# Antibody substitutions against a RelE/ParE family toxin

The starting design is an antibody Fv modelled against a mostly helical face of a type II toxin-antitoxin RelE/ParE family toxin from Nitrososphaerota.

Target: MTWQVIWSEKSVKQLEKIDKKNAQRVYDAVLNCTRDPFKSMARLTNSPFYRLRMGNYRVILDLQQSKMIIFVIETDHRGRIYKK

Starting design: VH: QVQLVESGGGVVRPGRSLRLSCAASGFTEPVPSINWVRQAPGKGLEWVAYILAPDKLIYYRDSVKGRFTISRDDSKNTLYLQMNSLRTEDTAVYYCARFLKLSPSGVIGEDDPDVWGLGTTVTVSS VL: DIVMTQSPLSLSVTPGEPASISCRSSQSLVNSMGDTLLDWYLQKPGHSPQLLIYLASKRYSGVPDRFSGSGSGTEYTLKISRVEAEDVGVYYCMQDLRWPSTFGQGTKLEIK

A model of the two together, with the target as the first chain:
């Protein structure tokens, strides 16, 4: 059984700022979790939200189990770390 | 193993519409992320459109924005390019292509090759 | 959009001689992971494009070792050490760093 993925407007704008290859990798990483998102994602401390890490990127998600929806809240792209 | 096949090209008059199909097979996802690239007679390659996420990350070159629409049918592993209000400058061979996909480590997986269809010809003339 | 500029636009080469094609981008093609997202394609007459070089310098599967790519930042070069008859066609550089992906104008290679 596969969860539906919904991307917030904020998360879409954040993906648009990332290079095309890394945006694809982040998108694929979320899709690879759709069979069992709780197994693939870590809960944030003092928060109902979850995170998924892909390289230097962090994806913040709301896992709505009753609806089987993975709601992508935002993507933190720390790629500037490699730029110095 | 992986394959893309275009269809739906033809000869039409300016202002008319065509719908191109890109049938995908052998990919690990139902319908892969796809670029449409065109080539006018005797001219170079020109990117037209791209879809990553069906309702959110769809990009068009400025000259086709508002006239062309990508859609997908996951049950048929097929992408569509709906081309409305066609102009003579849209005359081209249209390719669907999945550009090379890189893993997080930069290694090409066996199911991630660069793939182009053979193209379908669109002629817009009065 | 990132503008890709190729030179020369046409090249006539005696079989067995080297060829060199330049590509310049309007901005750096290096992503946050240090990858240089510049690809080279060959389009043989009557065929769809085929990938030759990816990540600026890596040969794609099945591409002969007489093809090599180099460059960094905004300047890139494709070299053919010894041109053969099957190398005839139009060569394109493409950036795949940002949307939209953009191509150079193409370099037509002919045998003299």
């Amino acid at each position: 059984m596969t969860w539906q993925v919904i991307w917030s407007e904020k998360s879409v704008k954040q993906l648009e700022k990332i290079d095309k290859k890394n945006a694809q990798r982040v998108y694929d990483a979320v899709l690879n979790c759709t069979r069992d998102p709780f197994k693939s994602m870590a809960r944030l401390t003092n928060s109902p939200f979850y995170r998924l890490r892909m390289g230097n990127y962090r994806v913040i998600l709301d896992l709505q189990q009753s609806k089987m929806i993975i709601f992508v809240i935002e993507t933190d792209h720390r790629g500037r770390i490699y730029k110095k | 193993q992986v394959q893309l096949v275009e269809s739906g090209g033809g000869v039409v008059r300016p202002g008319r519409s065509l719908r191109l199909s890109c049938a995908a097979s052998g990919f690990t996802e139902p319908v892969p992320s796809i670029n449409w690239v065109r080539q006018a007679p005797g001219k170079g390659l020109e990117w037209v459109a791209y879809i990553l996420a069906p309702d959110k990350l769809i990009y068009y070159r400025d000259s086709v924005k508002g006239r062309f629409t990508i859609s997908r049918d996951d049950s048929k592993n097929t992408l569509y390019l709906q081309m409305n209000s066609l102009r003579t400058e849209d005359t081209a061979v249209y390719y669907c292509a999945r550009f090379l996909k890189l893993s997080p480590s930069g290694v090409i997986g066996e199911d991630d090759p660069d793939v182009w269809g053979l193209g379908t010809t669109v002629t817009v003339s009065s | 959009d990132i503008v890709m500029t190729q030179s020369p636009l046409s090249l006539s080469v005696t079989p067995g001689e080297p060829a060199s094609i330049s590509c310049r981008s309007s901005q750096s093609l290096v992503n946050s992971m240090g990858d240089t997202l510049l690809d080279w394609y060959l389009q043989k007459p009557g065929h769809s494009p085929q990938l030759l070089i990816y990540l600026a310098s890596k040969r794609y599967s099945g591409v002969p070792d007489r093809f090599s790519g180099s460059g960094s930042g905004t300047e890139y070069t494709l070299k053919i050490s010894r041109v053969e008859a099957e190398d005839v066609g139009v060569y394109y550089c493409m950036q795949d760093l940002r949307w939209p992906s953009t191509f150079g104008q193409g370099t037509k290679l002919e045998i003299k």

Numbering runs sequentially along each chain, without an antibody scheme. Heavy-chain CDR-H2 lies across the target helices carrying Val12, Gln24 and Tyr27, while CDR-H3 reaches target Asp28. Light-chain CDR-L1 and CDR-L3 surround target Asp19, Lys20 and Lys21.

Every structure and binding outcome here is computed, not measured. Each step modifies the best design so far, the incumbent, and is compared with it.

## Step 1: heavy-chain Tyr50Ile/Leu57Ile, light-chain Arg98Lys

This variant is predicted to lose much affinity and is dropped. In the incumbent, heavy-chain Tyr50 rests against target Lys20 and hydrogen-bonds to Gln24, heavy-chain Leu57 covers target Val12 and Leu15, and light-chain Arg98 bonds to the target's Lys17 backbone. Isoleucine lacks tyrosine's reach and hydroxyl, but the variant has no reliable pose and no single substitution can be blamed.

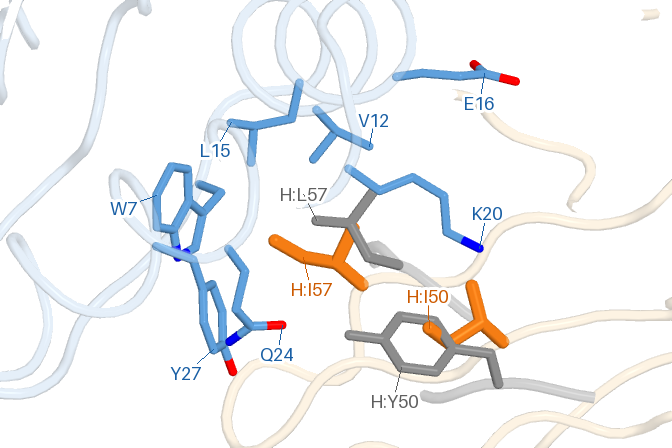
Heavy-chain Tyr50Ile/Leu57Ile near target Val12, Lys20 and Gln24, with old side chains gray, new ones orange and target residues blue. Throughout, dashed lines are the polar contacts of just the one model drawn; the description keeps to bonds found in a majority of the models.

## Step 2: heavy-chain Tyr59Asn

The predicted verdict on Tyr59Asn is an impaired binder, so the incumbent stays. The CDR-H2 tyrosine leans on target Glu16. Asparagine's placement is uncertain, but it may be too small to replace the ring.

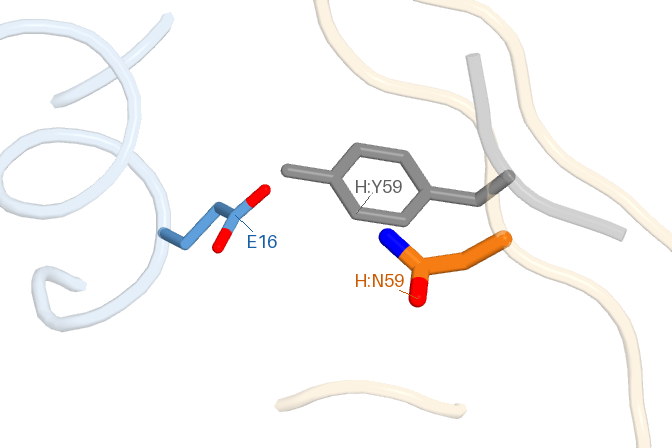
Heavy-chain Tyr59Asn beside target Glu16.

## Step 3: light-chain Asn31His/Asp96Tyr

The Asn31His/Asp96Tyr complex is modelled as far less tight, and the incumbent remains. Light-chain Asn31 hydrogen-bonds to target Asp19, and light-chain Asp96 forms salt bridges with target Lys20 and Lys21. No trustworthy pose emerges. Removing the lysines' charge partner is a plausible cost, though histidine may contribute.

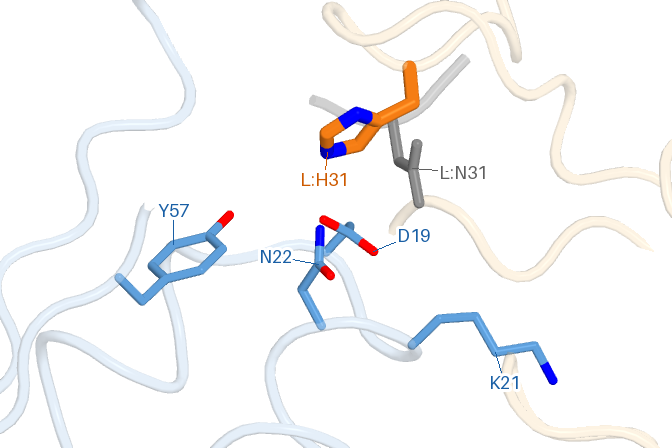
Light-chain Asn31His, laid onto the earlier design's pose, near target Asp19 and Asn22.

## Step 4: heavy-chain Leu102Asp

Predicted binding by Leu102Asp trails the incumbent's, so leucine stays. This CDR-H3 residue only grazes target Arg25, and the variant cannot be placed confidently. An acid near arginine sounds attractive, and the contacts do not explain the loss.

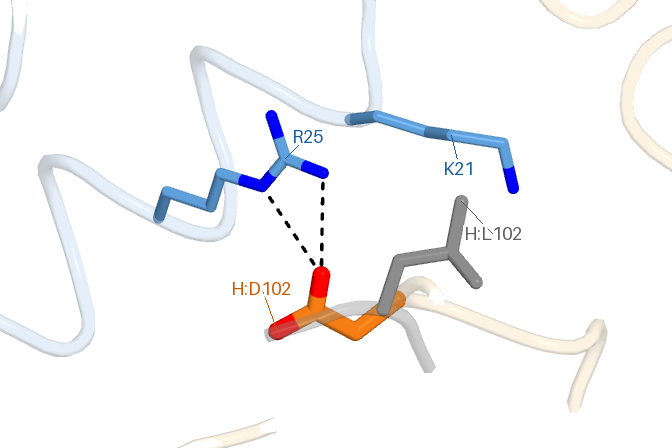
Heavy-chain Leu102Asp near target Lys21 and Arg25.

## Step 5: heavy-chain Leu52Phe, light-chain Asp96Asn

Together, these substitutions appear to disfavor predicted binding, and neither is kept. Heavy-chain Leu52 fits against target Gln24 and Tyr27, with a backbone hydrogen bond to the latter. The new geometry is unresolved: phenylalanine might crowd that helix, while asparagine removes the charge facing target Lys20 and Lys21.

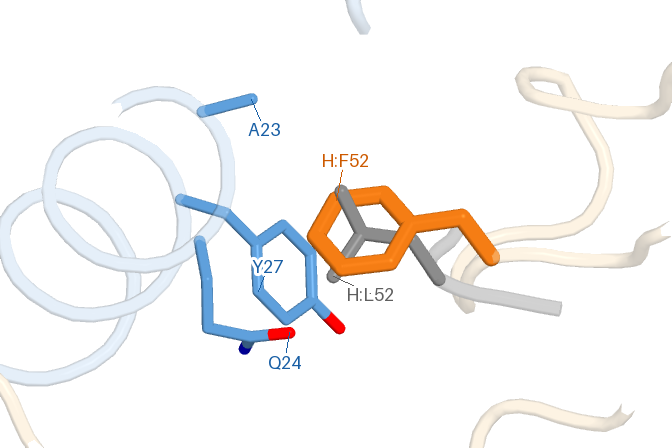
Heavy-chain Leu52Phe near target Ala23, Gln24 and Tyr27.

## Step 6: heavy-chain Ala53Ser/Lys56Gly

The Ala53Ser/Lys56Gly variant loses predicted affinity and is set aside. Heavy-chain Ala53 touches target Tyr27, and heavy-chain Lys56 lies against target Val12. There is no dependable pose, but a more polar serine and a missing lysine side chain could both reduce nonpolar contact.

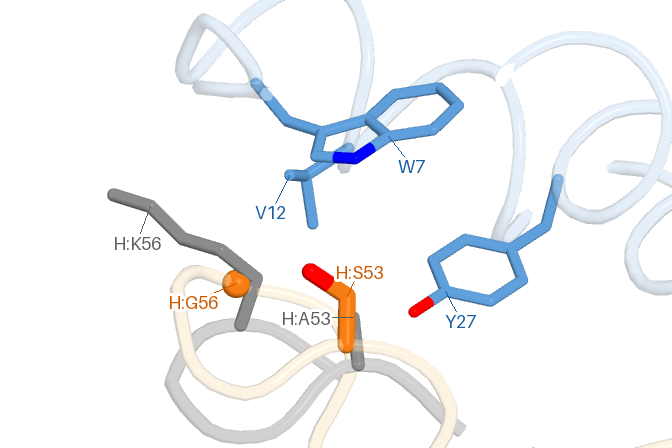
Heavy-chain Ala53Ser/Lys56Gly near target Trp7, Val12 and Tyr27.

## Step 7: heavy-chain Lys101Arg

The computed verdict on Lys101Arg is a weaker binder, so lysine and its salt bridge to target Asp28 stay. Arginine keeps the charge but yields no clear pose. Its longer, broader side chain may fit the site less well.

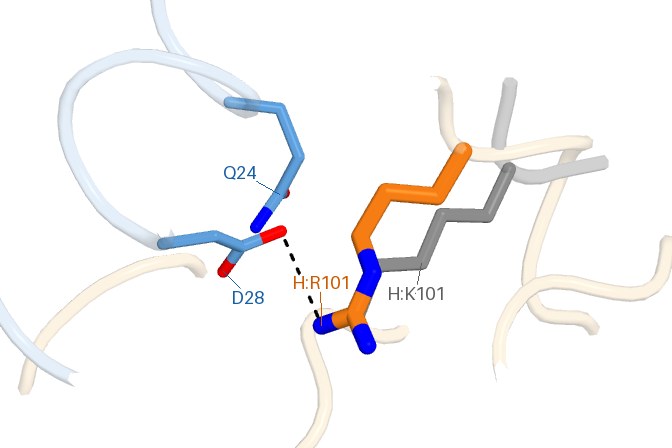
Heavy-chain Lys101Arg near target Gln24 and Asp28.

## Step 8: heavy-chain Pro104Leu

The Pro104Leu variant is predicted to bind more tightly and becomes the incumbent. Proline merely brushes target Arg25. Leucine makes a backbone hydrogen bond with it and reaches target Asp28, Ala29, Asn32 and Met54. The wider CDR-H3 footprint apparently outweighs losing the bond from light-chain Arg98 to target Lys17.

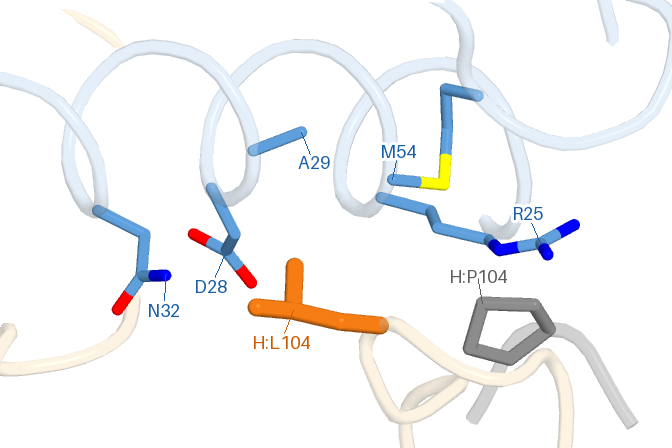
Heavy-chain Pro104Leu near target Arg25, Asp28 and Met54, with the old binder laid onto the new pose.

## Step 9: heavy-chain Ser103Pro, light-chain Ser32Asp/Asp35Glu

Modelled binding surpasses the incumbent's, and all three substitutions carry forward. Light-chain Asp32 keeps serine's hydrogen bond to target Tyr57 and adds bonding and packing with His77, despite the like charge of nearby target Asp19. Light-chain Glu35 forms a salt bridge with target Arg25, where the shorter aspartate has no stable contact.

Heavy-chain positions 103 and 104 lose their backbone hydrogen bonds to target Arg25, while heavy-chain Leu102 gains one. The new CDR-L1 contacts may explain the improvement, but no substitution is tested alone.

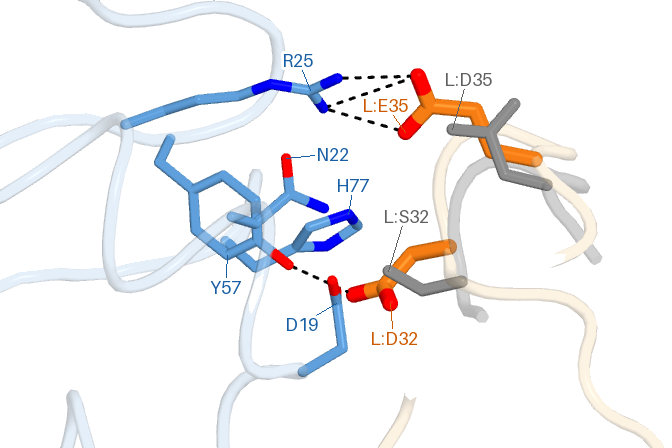
Light-chain Ser32Asp/Asp35Glu near target Asp19, Arg25, Tyr57 and His77.

## Step 10: light-chain Glu35Asp/Asp96Asn

As a pair, Glu35Asp/Asp96Asn is predicted to disfavor binding strongly and is discarded. It shortens the acid paired with target Arg25 and neutralizes the one paired with Lys20 and Lys21. Weaker charge pairing is a reasonable inference, although no reliable structure supports it.

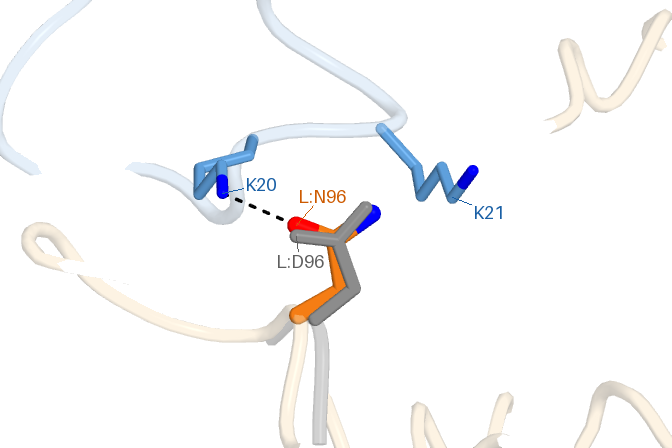
Light-chain Asp96Asn beside target Lys20 and Lys21.

## Step 11: heavy-chain Ala53Met

The Ala53Met variant keeps about the same predicted affinity, leaving the incumbent in place. Methionine retains alanine's contact with target Tyr27 and extends to Trp7. There seems to be room here, but the added contact brings no evident benefit.

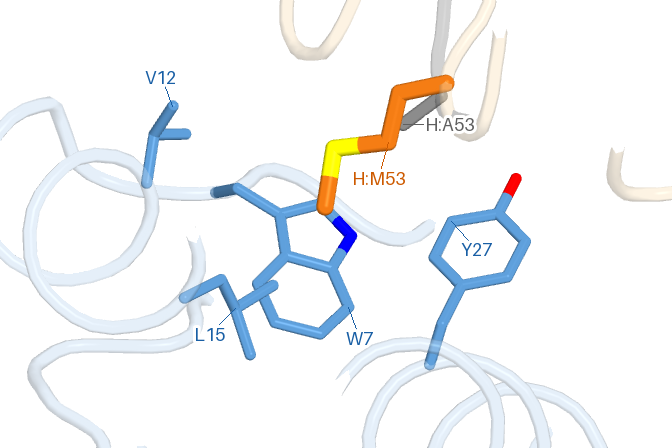
Heavy-chain Ala53Met near target Trp7 and Tyr27.

## Step 12: heavy-chain Asp55Val, light-chain Trp99Gly

The predicted verdict is an improved binder, which becomes the incumbent. Heavy-chain Asp55 has no consistent partner, whereas valine nestles against target Trp7, Val12 and Tyr27, a hydrophobic patch that should suit it. Light-chain Trp99 rests on target Glu16 and Lys20, and glycine trades this for a backbone hydrogen bond to Lys20.

Neighboring contacts shift too. Heavy-chain Pro54 replaces Ala53 against target Tyr27, heavy-chain Leu57 leaves target Val12 and Leu15, and heavy-chain Tyr59 meets target Lys20. Either substitution, or both, could drive the gain.

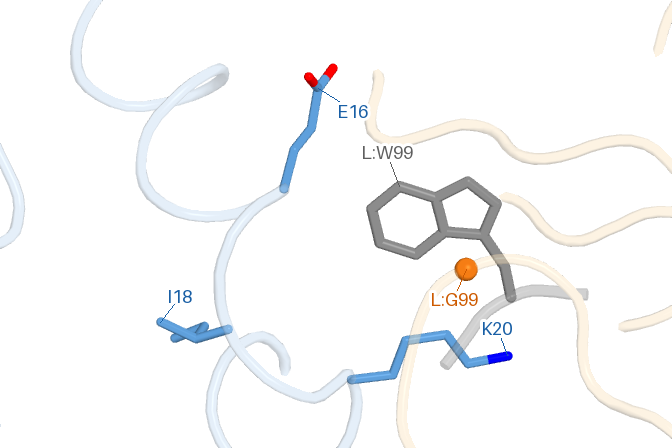
Light-chain Trp99Gly near target Glu16, Ile18 and Lys20.

## Step 13: heavy-chain Ser33Met, light-chain Glu35Asp

This complex is computed to be far less tight, so the incumbent stands. Methionine replaces the CDR-H1 serine's hydrogen bond to target Gln24 with simple packing, and heavy-chain Leu52 loses contact with that glutamine. Light-chain Asp35 still pairs with target Arg25, though heavy-chain Leu102 loses its backbone bond there. Crowding at Gln24 is plausible, but the shorter acid may also matter, since it features in step 10 too.

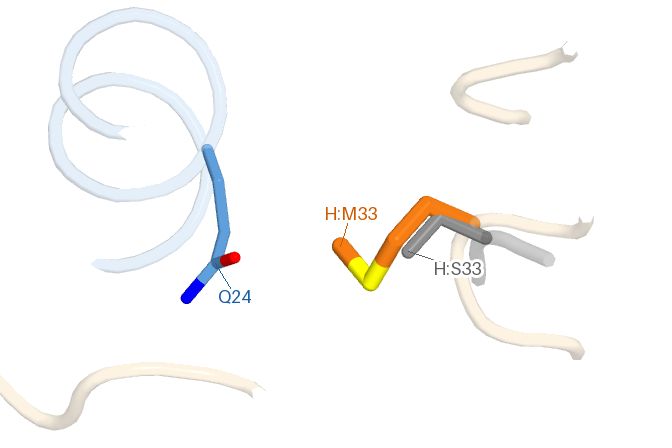
Heavy-chain Ser33Met beside target Gln24.

## Step 14: light-chain Leu97Asn/Arg98Val/Gly99Phe

Predicted binding falls far behind the incumbent's, and none of these is kept. Light-chain Leu97 lies against target Asp19 and shares a backbone-to-backbone hydrogen bond with Lys20, whereas asparagine only skims Asp19. Valine loses arginine's already faint contacts. Phenylalanine rests on target Lys20 without glycine's backbone bond, and heavy-chain Tyr59 leaves that lysine. The combination probably disrupts how the CDR-L3 backbone holds Lys20.

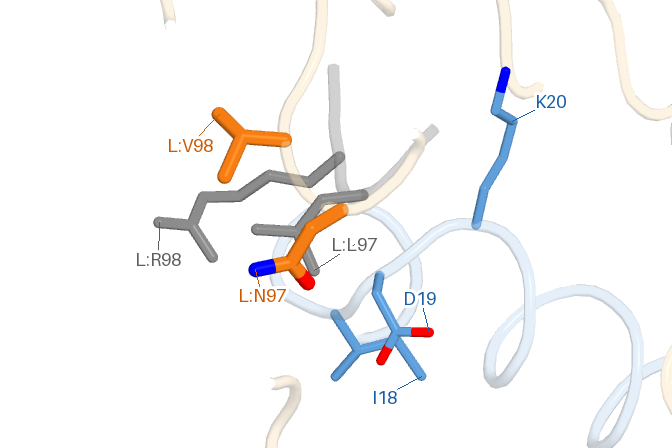
Light-chain Leu97Asn/Arg98Val near target Ile18, Asp19 and Lys20.

## Step 15: heavy-chain Val55Glu, light-chain Met33Glu/Glu35Trp

Taken together, these substitutions are expected to disfavor binding greatly and are rejected. Heavy-chain Glu55 gives up valine's hydrophobic patch. Light-chain Met33 covers target Gly55 and Asn56; glutamate instead hydrogen-bonds to target Asn22 and Asn56 but brings negative charge near Asp19. Light-chain Trp35 touches target Arg25 but cannot form the salt bridge. Any of these could contribute.

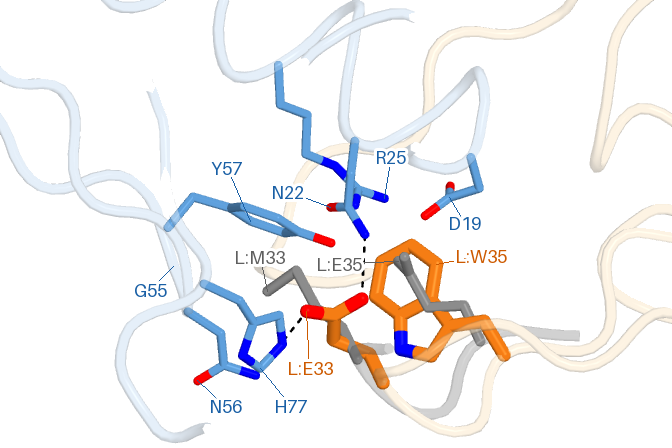
Light-chain Met33Glu/Glu35Trp near target Asp19, Asn22, Arg25 and Asn56.

## The resulting design

The best design overall comes from step 12 and carries heavy-chain Asp55Val/Ser103Pro/Pro104Leu and light-chain Ser32Asp/Asp35Glu/Trp99Gly. Its predicted binding is far better than the start's, with moderate confidence in the modelled interface.

Final design: VH: QVQLVESGGGVVRPGRSLRLSCAASGFTEPVPSINWVRQAPGKGLEWVAYILAPVKLIYYRDSVKGRFTISRDDSKNTLYLQMNSLRTEDTAVYYCARFLKLPLSGVIGEDDPDVWGLGTTVTVSS VL: DIVMTQSPLSLSVTPGEPASISCRSSQSLVNDMGETLLDWYLQKPGHSPQLLIYLASKRYSGVPDRFSGSGSGTEYTLKISRVEAEDVGVYYCMQDLRGPSTFGQGTKLEIK

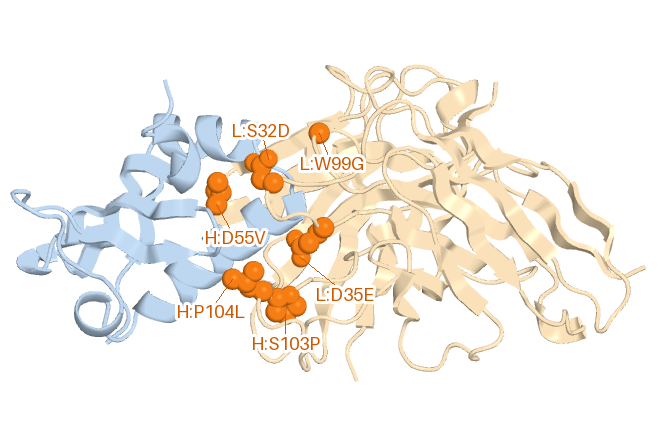
The final complex, with the target pale blue, the binder pale orange and side chains that differ from the start as orange spheres.

## What this target wants

The predictions favor complementary charges along the target helix running from Lys20 to Asp28. Light-chain Asp96 faces target Lys20 and Lys21, light-chain Glu35 faces target Arg25, and heavy-chain Lys101 faces target Asp28. Small polar side chains add hydrogen bonds: heavy-chain Ser33 to target Gln24, light-chain Asn31 to target Asp19, and light-chain Asp32 to target Tyr57 and His77. Light-chain Leu97 and Gly99 hold target Lys20 through backbone bonds.

They also favor aliphatic side chains on the heavy chain, with Leu52 against target Tyr27, Val55 on the target's Trp7, Val12 and Tyr27 patch, and Leu104 against target Met54. Heavy-chain Tyr50 and Tyr59 supply aromatic packing around target Lys20.

The models disfavor arginine at heavy-chain 101, aspartate at 102 and asparagine at 59, each tested alone. Less directly, the combined substitutions argue against removing the acids that face the target's basic residues, putting charge on its hydrophobic patch, adding bulk beside its Gln24, or disturbing the CDR-L3 backbone bonds.